Mutating a minibinder against an AMP-binding enzyme domain

The target is an AMP-binding enzyme C-terminal domain-containing protein from Protostomia.

Target sequence: MKVIDRKKHIFKLQQGEYIAPEKIENVYEHSKYVMQIFVYGESLKTCLIAIVVPEQKMLEKAAADHLGMQNPSLKELCSNEALKKLILEDLIDIGKKGGLQSFEQVKDIYVSQEQFTIENDMLTPTLKGKRPNIKKHFAAQIDAMYSKLK

Starting binder sequence: QPDEDLLRVIRNPRLLRKLVRKLERYLYEGEFEEEDDSPEGRFVKRVARHYAKEFPKDELRRFARRAARQYRAYERRLARQ

Here is the predicted structure of the unmutated complex.
């Protein structure tokens, strides 16, 4: 097994714009709400979405500060629509400050309780996302996001 | 066998913590410290030195950041136990 993957996973959206998902992920990783992120798109789609594994302590703080929630479970945090909006707004702001074009910004996110790990085969030994495996695991959530965005 | 050595480090929270500190020090100062001469310290330094040679500096910085996140994930799991 190779420890280092040096390939870029660049693709074109349906409109022909080039997308480098790792570039976008690197920008979004500056969000205090993001522990891990997987940016997804494909050539038949017109926009991007992401799977976000949140920084739980930061999401707890936001829940307390903005929603008055006390001691929420991780499940409650990840299923809360107001917190999802807050994360997405933060990503868009960070993306703008990081030089992302509008077509490079994600339009929706899924906030995942489940982390990407080497053990669940979602990370390489150098802790990079295994894009086909992450996509396969979250296929239902990806499909739901794209269905909603029509 | 660098891949196997890295996996041993990544899967052991104590070794992973050492790796993160060595990479962060290297990225700041350009050198590894020589003061940790324990068997684990020498092993982790060898692993860190290998990947410092293999990665361009930007990639090494991202690897160090990913390793730090992995260590925080271990801390969260341990705190829940």
């Amino acid at each position: 097994m190779k420890v280092i993957d040096r390939k870029k996973h660049i693709f074109k959206l349906q409109q022909g714009e080039y997308i480098a998902p790792e570039k976008i992920e690197n920008v979004y990783e500056h969000s205090k709400y993001v522990m891990q992120i997987f940016v997804y798109g494909e050539s038949l789609k017109t926009c991007l979405i992401a799977i976000v594994v949140p920084e739980q302590k930061m999401l707890e703080k936001a829940a307390a500060d903005h929603l008055g929630m006390q001691n929420p479970s991780l499940k409650e945090l990840c299923s809360n629509e107001a917190l999802k909006k807050l994360i997405l707004e933060d990503l868009i702001d960070i993306g703008k400050k990081g030089g992302l074009q509008s077509f490079e910004q994600v339009k929706d996110i899924y906030v995942s309780q489940e982390q990407f790990t080497i053990e669940n085969d979602m990370l390489t030994p150098t802790l990079k996302g295994k894009r086909p495996n992450i996509k396969k695991h979250f296929a239902a959530q990806i499909d739901a996001m794209y269905s909603k965005l029509k | 066998q660098p891949d196997e050595d890295l996996l041993r480090v990544i899967r052991n929270p104590r070794l992973l913590r050492k790796l993160v500190r060595k990479l962060e020090r290297y990225l700041y100062e350009g050198e590894f410290e020589e003061e940790d001469d324990s068997p684990e310290g020498r092993f982790v330094k060898r692993v860190a030195r290998h990947y410092a040679k293999e990665f361009p500096k930007d990639e090494l910085r991202r690897f160090a950041r990913r390793a730090a996140r992995q260590y925080r994930a271990y801390e969260r799991r341990l705190a829940r136990q």

All structures and effects on binding described here are computed predictions, not measurements.

In helix 4 of the binder, R76 forms a salt bridge with target E55. How would you describe the impact of R76→Y on binding?

Positive, the prediction says. The tyrosine gives up the salt bridge but lies against target Q56, K57 and E60 and hydrogen-bonds to E60. Its ring probably covers this helical surface better than arginine does. This mutant becomes the parent sequence, on which further mutations are made.

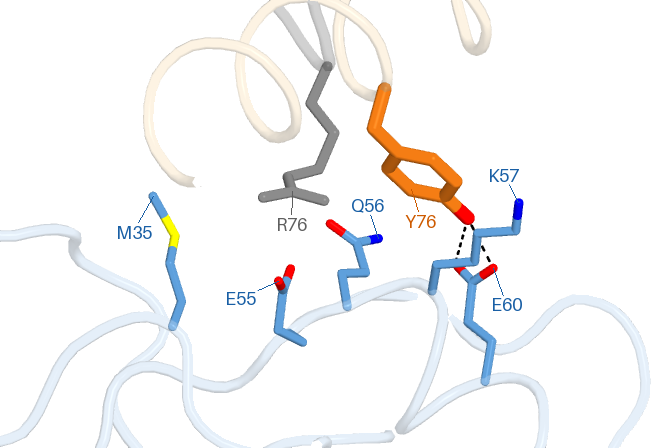
R76→Y beside target M35, E55, Q56, K57 and E60, with the old side chain gray, the new one orange and target residues blue. Only one of the repeated predictions is pictured each time, with dashes for its possible hydrogen bonds; the text counts only contacts that most of the models share.

Binder F55 sits in a loop and rests on target T126. Does F55→M compromise recognition of the target?

No, predicted recognition is essentially unaffected. Methionine also reaches T126, suggesting that either hydrophobic side chain can serve here. The parent sequence keeps F55.

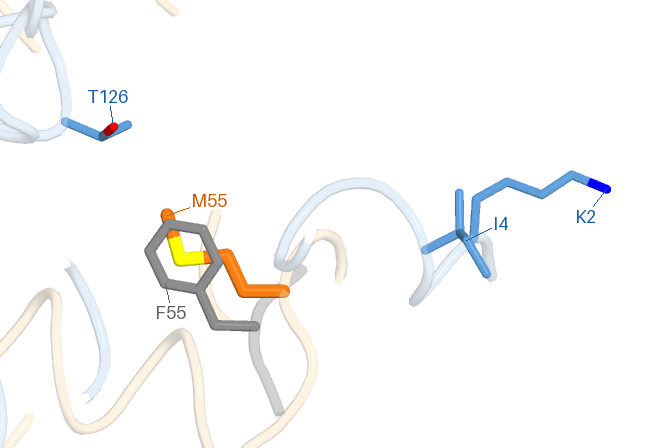
F55→M with target K2, I4 and T126.

R11, in binder helix 1, pairs with target E119, while binder Y76 covers target Q56, K57 and E60. Is binding lower or higher after R11→I/Y76→D?

Lower, as modelled. Isoleucine cannot form the salt bridge, and aspartate only grazes the target while bringing a negative charge near E60. Either mutation could be responsible, and neither is kept.

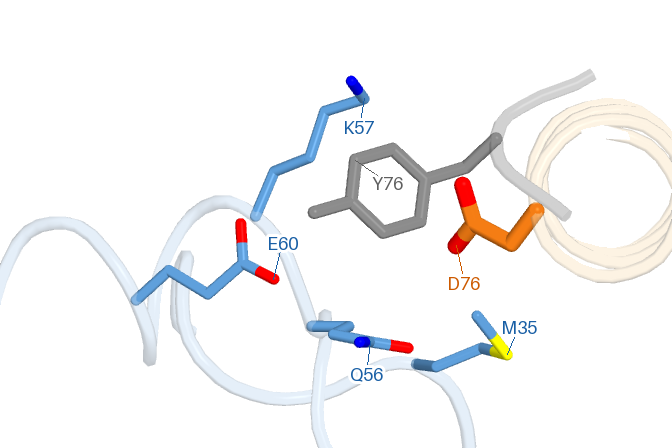
Y76→D with target M35, Q56, K57 and E60.

Binder L6, in helix 1, touches target P125 and T126, and binder R62, in helix 4, leans on target N26. What impact would you expect from L6→V/R62→I?

A negligible one, by the prediction. Both shorter side chains nearly lose contact, but binder R65 gains a salt bridge to target E29, binder R66 a hydrogen bond to target N26, and binder F63 a contact with target L127. These gains may offset the losses. The parent sequence stays as it is.

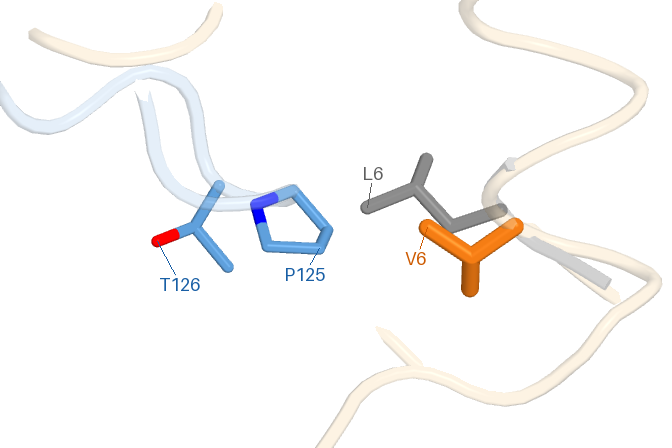
L6→V with target P125 and T126.

R69, in binder helix 4, lies against target E29 and M35 and hydrogen-bonds to their backbone, while binder Y76 bonds to target E60. Does R69→Y/Y76→H compromise recognition?

Yes, predicted recognition suffers severely. The mutant cannot be placed reliably on the target, so there are no new contacts to interpret. A ring may fit poorly at position 69, but its effect cannot be separated from that of the histidine.

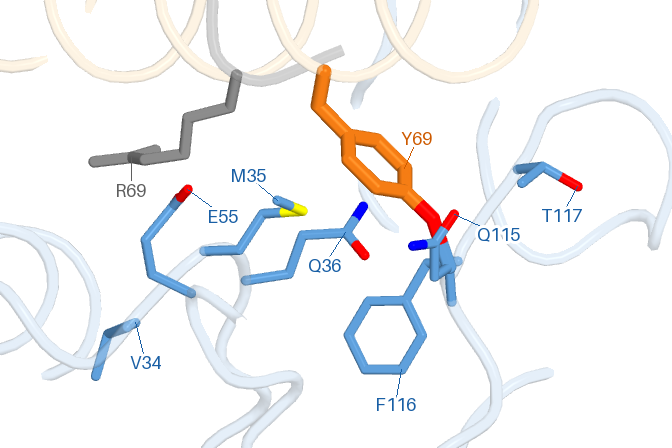
R69→Y with target V34, M35, Q36, E55 and F116.

Binder R66 hydrogen-bonds to the backbone of target loop residues T126 and L127 and rests against L127. Is binding lower or higher after R66→V?

It is predicted to be lower. Valine still touches L127, but its side chain cannot donate hydrogen bonds. The binder shifts, and its R72 loses a salt bridge to target E55, so the long polar arginine probably helps hold helix 4 in place.

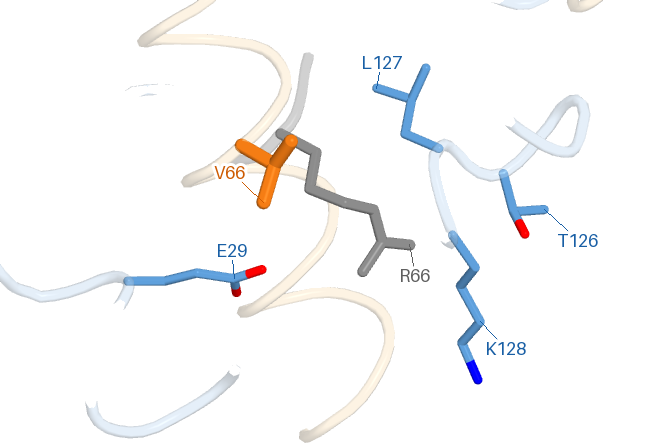
R66→V with target E29, T126, L127 and K128.

On binder helix 4, A67 just brushes target L127, and R80 forms a salt bridge with target E60. How would you describe the impact of A67→F/R80→Y?

Strongly negative in the prediction, with no dependable bound arrangement. Phenylalanine may be too large for the alanine's space, and tyrosine removes a charge that complements E60, but the blame cannot be divided.

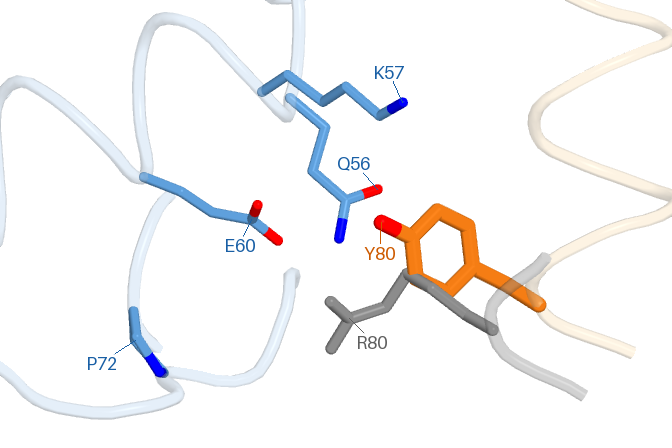
R80→Y with target Q56, K57, E60 and P72.

The parent sequence still has R69, bonded to the backbone of target E29 and M35. Does R69→K compromise recognition?

No, predicted recognition improves greatly. Lysine bonds to the backbone of target E29 and V34 and stays against M35. Elsewhere, binder F63 gains contact with target L127 and binder R65 with target H30, although binder R66 loses its bonds to the loop backbone. The compact ammonium group may fit among the backbone carbonyls better than arginine's broad tip, letting the helix settle differently. K69 joins Y76 in the parent sequence.

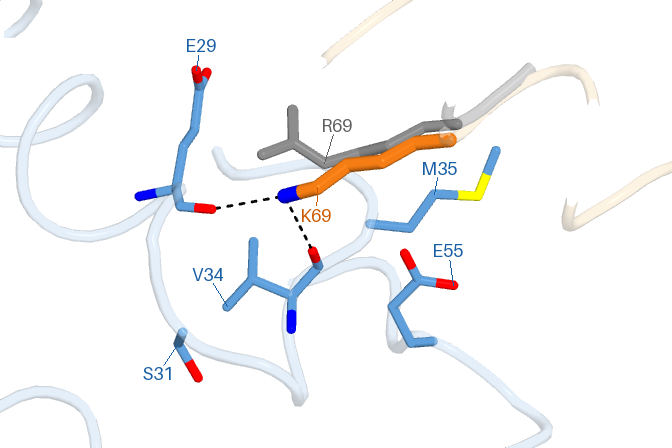
R69→K with target E29, S31, V34, M35 and E55.

Binder K69 now donates hydrogen bonds to the backbone of target E29 and V34. Is binding lower or higher after K69→E?

Far lower, as computed, and no trustworthy complex emerges. Glutamate cannot donate those bonds, and its negative charge is probably unwelcome among carbonyl oxygens and near target E29 and E55.

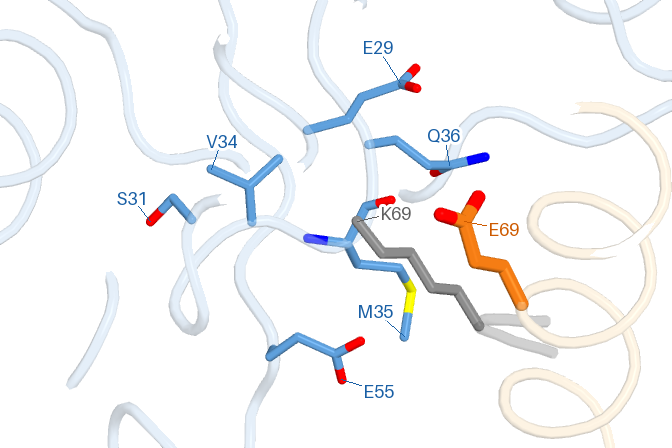
K69→E with target E29, S31, V34, M35, Q36 and E55.

Binder R62 lies against N26 on a target helix. What is the likely impact of R62→S?

The predicted impact is negative. Serine hardly reaches N26, binder R66 loses its links to target N26 and E29, and binder E59 loses its salt bridge to target K128. Isoleucine is tolerated here alongside L6→V despite little contact with N26, so bulk that supports neighboring residues may matter more than that contact.

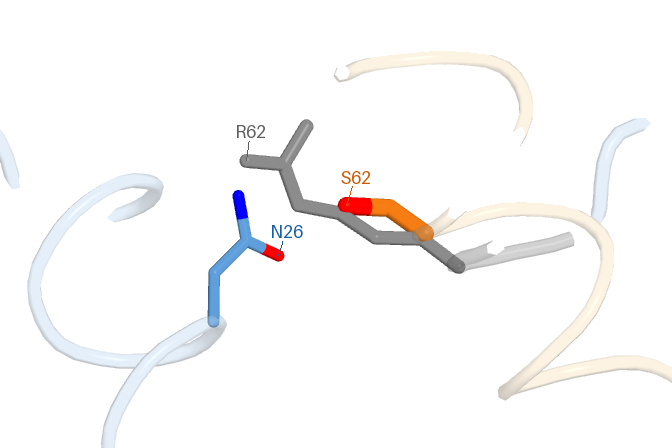
R62→S with target N26.

Q70, in binder helix 4, touches target L127, and binder Y76 lies along target Q56, K57 and E60. Does Q70→S/Y76→R compromise recognition?

Yes, modelled recognition is badly compromised. Serine makes no lasting contact, and arginine returns to target E55, abandoning the tyrosine's patch. The first mutant already favors tyrosine over arginine, and uncovering part of L127 may add to the cost.

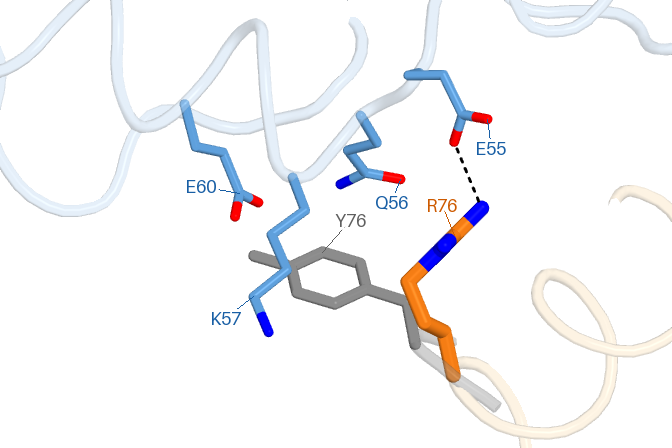
Y76→R with target E55, Q56, K57 and E60.

Binder F63 extends from helix 4 onto target T126 and L127. Is binding lower or higher after F63→V?

Much lower, according to the prediction. Valine only skims T126, binder Q70 comes away from L127, and binder E59 parts from target K128. The large ring appears to fill a space against this loop that valine cannot.

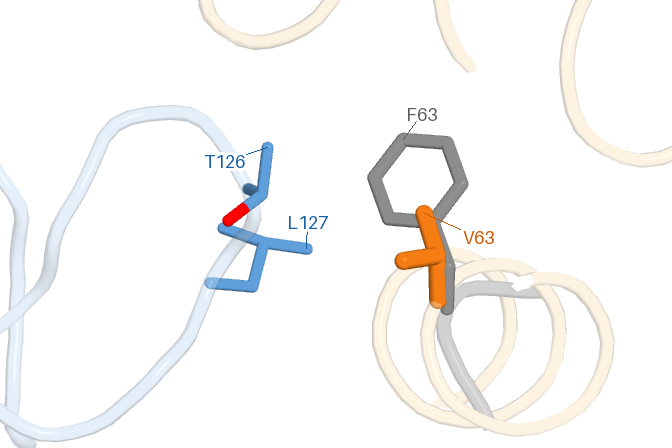
F63→V with target T126 and L127.

R65, in binder helix 4, rests on target H30 and hydrogen-bonds to it. How would you describe the impact of R65→I?

Negative, as modelled. Isoleucine scarcely meets H30, and the bridge from binder E59 to target K128 is lost again. This position seems to need both reach and a polar tip.

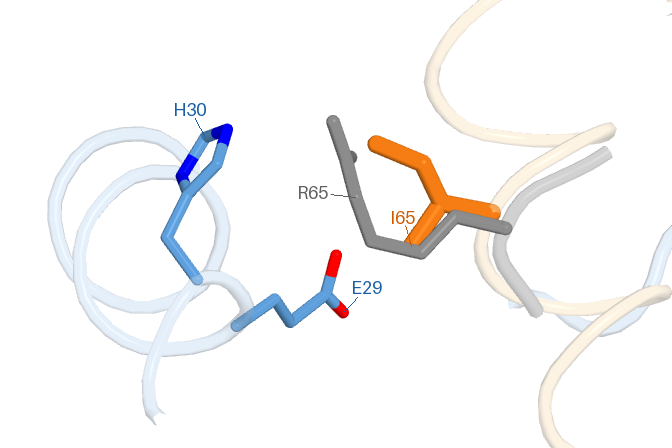
R65→I with target E29 and H30.

Y51, in binder helix 3, makes only glancing contact with target T126. Does Y51→A compromise recognition?

Yes, recognition is predicted to weaken. Alanine has no stable target contact, binder L6 lifts off target P125 and T126, and binder E59 loses target K128. The tyrosine may brace the residues around it, which would explain why it matters despite touching so little of the target.

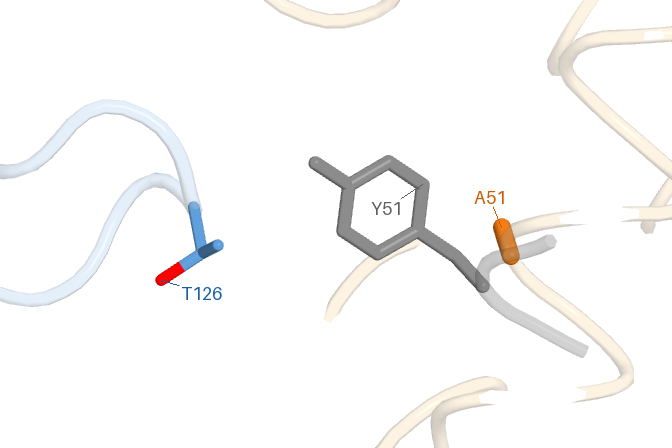
Y51→A with target T126.

Binder L6 sits against target P125 and T126, and binder A67 is at the edge of target L127. Is binding lower or higher after L6→M/A67→K?

Predicted binding is far lower, and the binder's placement is too uncertain to show why. Both mutants that enlarge A67 fare very poorly, hinting at crowding, although each carries a second mutation.

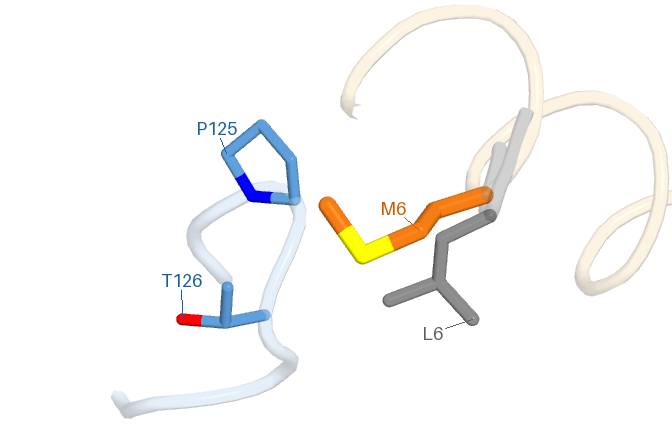
L6→M with target P125 and T126.

L7, in binder helix 1, contacts target I118 and P125, and binder F55 contacts target T126. What impact would you expect from L7→V/F55→M?

A positive one, by the prediction. Both new residues keep the same partners, while binder D3 gains contact with target P125 and binder R11 settles against target E119. F55→M alone is neutral in an earlier parent sequence, so the smaller valine may be letting helix 1 approach more closely, though the pair could act together. Both mutations enter the parent sequence.

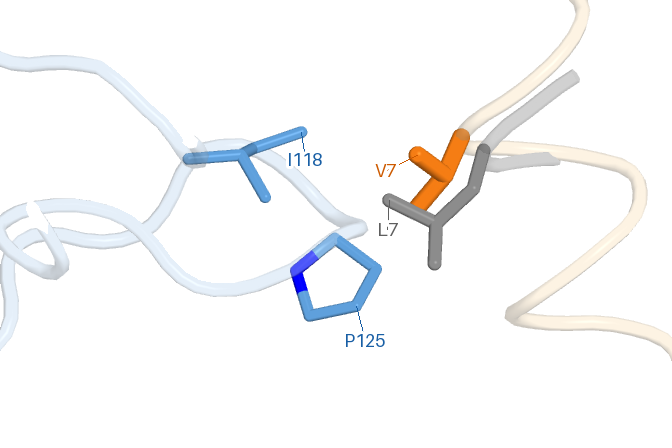
L7→V with target I118 and P125.

In this parent sequence, K69 still bonds to the backbone of target E29 and V34 and touches M35. Does K69→R compromise recognition?

Yes, computed recognition declines. Arginine keeps those contacts and even adds a bond to the backbone of target S31, so the contacts do not explain the loss. The result does agree with the earlier preference for lysine, which stays.

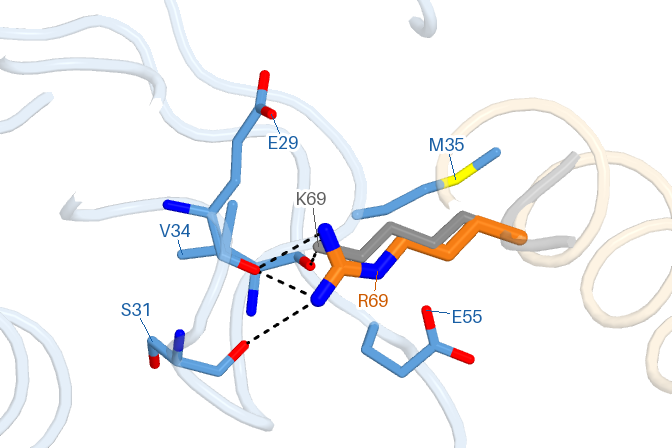
K69→R with target E29, S31, V34, M35 and E55.

Binder R66 now hydrogen-bonds to target N26, forms a salt bridge with target E29 and lies against target L127. Is binding lower or higher after R66→F?

It is expected to be far lower. The ring meets target Q36, L123 and L127 but makes neither polar link, and binder Q70 loses L127. Binder R62 and R65 take up salt bridges with E29 without rescuing the mutant. As with valine, hydrophobic contact seems a poor substitute for arginine's polar end.

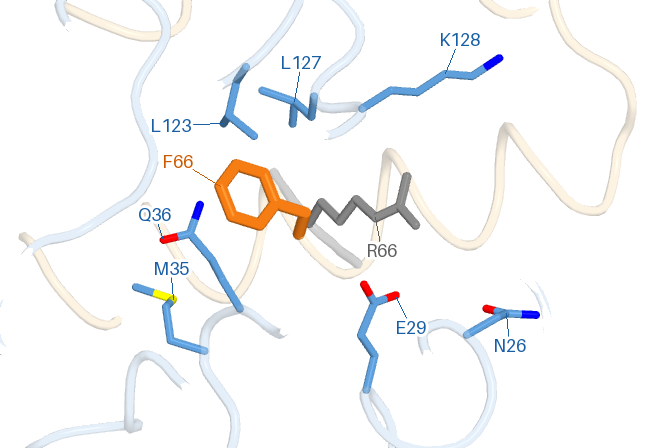
R66→F with target N26, E29, Q36, L123 and L127.

K57, in binder helix 4, has no persistent contact with the target. How would you describe the impact of K57→R?

Negligible, as predicted. Arginine keeps the charge and likewise finds no partner, which probably explains the indifference. The mutation is not adopted.

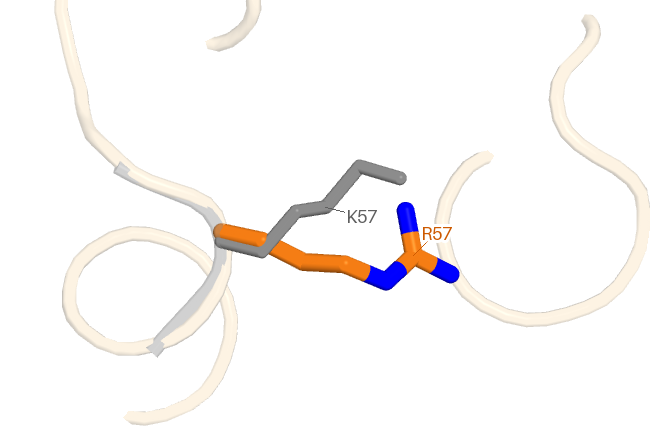
K57→R, with no target residue close enough to be drawn.

The best design carries L7→V/F55→M/R69→K/R76→Y. It is predicted to bind far better than the starting binder, and its interface is modelled with confidence.

Final binder sequence: QPDEDLVRVIRNPRLLRKLVRKLERYLYEGEFEEEDDSPEGRFVKRVARHYAKEMPKDELRRFARRAAKQYRAYEYRLARQ

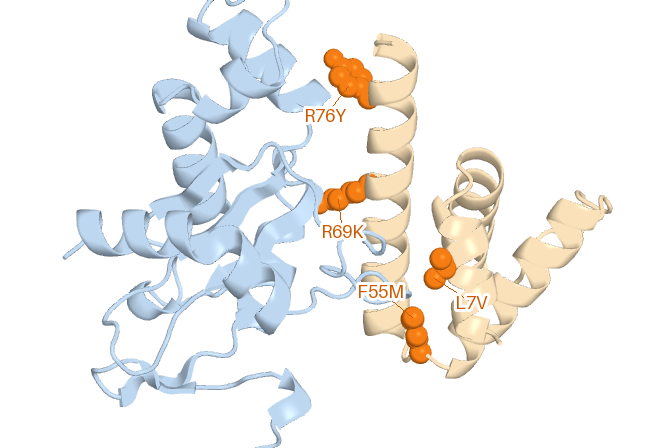
The final complex, with the target pale blue, the binder pale orange and the side chains that differ from the start as orange spheres.

The predictions favor a binder whose helix 4 carries most of the interface. They prefer lysine at position 69, addressing the backbone of target E29 and V34, and tyrosine at 76, covering target Q56, K57 and E60. Long polar side chains suit binder positions 65 and 66, where arginines reach target H30, N26 and E29, and position 62 does better with arginine than with serine.

Around the target loop from I118 to L127, the predictions favor hydrophobic side chains of suitable size: a large ring at binder position 63, a supporting tyrosine at 51, and valine at 7 together with methionine at 55. The best design also retains salt bridges from binder R11, E59, R72 and R80 to target E119, K128, E55 and E60, respectively, though no mutant isolates their value.

The predictions argue against a negative charge at binder position 69, hydrophobic replacements at 65 or 66, and small side chains at 51 or 63. Less certainly, because the evidence comes from paired mutations, they also discourage aspartate at 76 and a bulky residue in place of A67.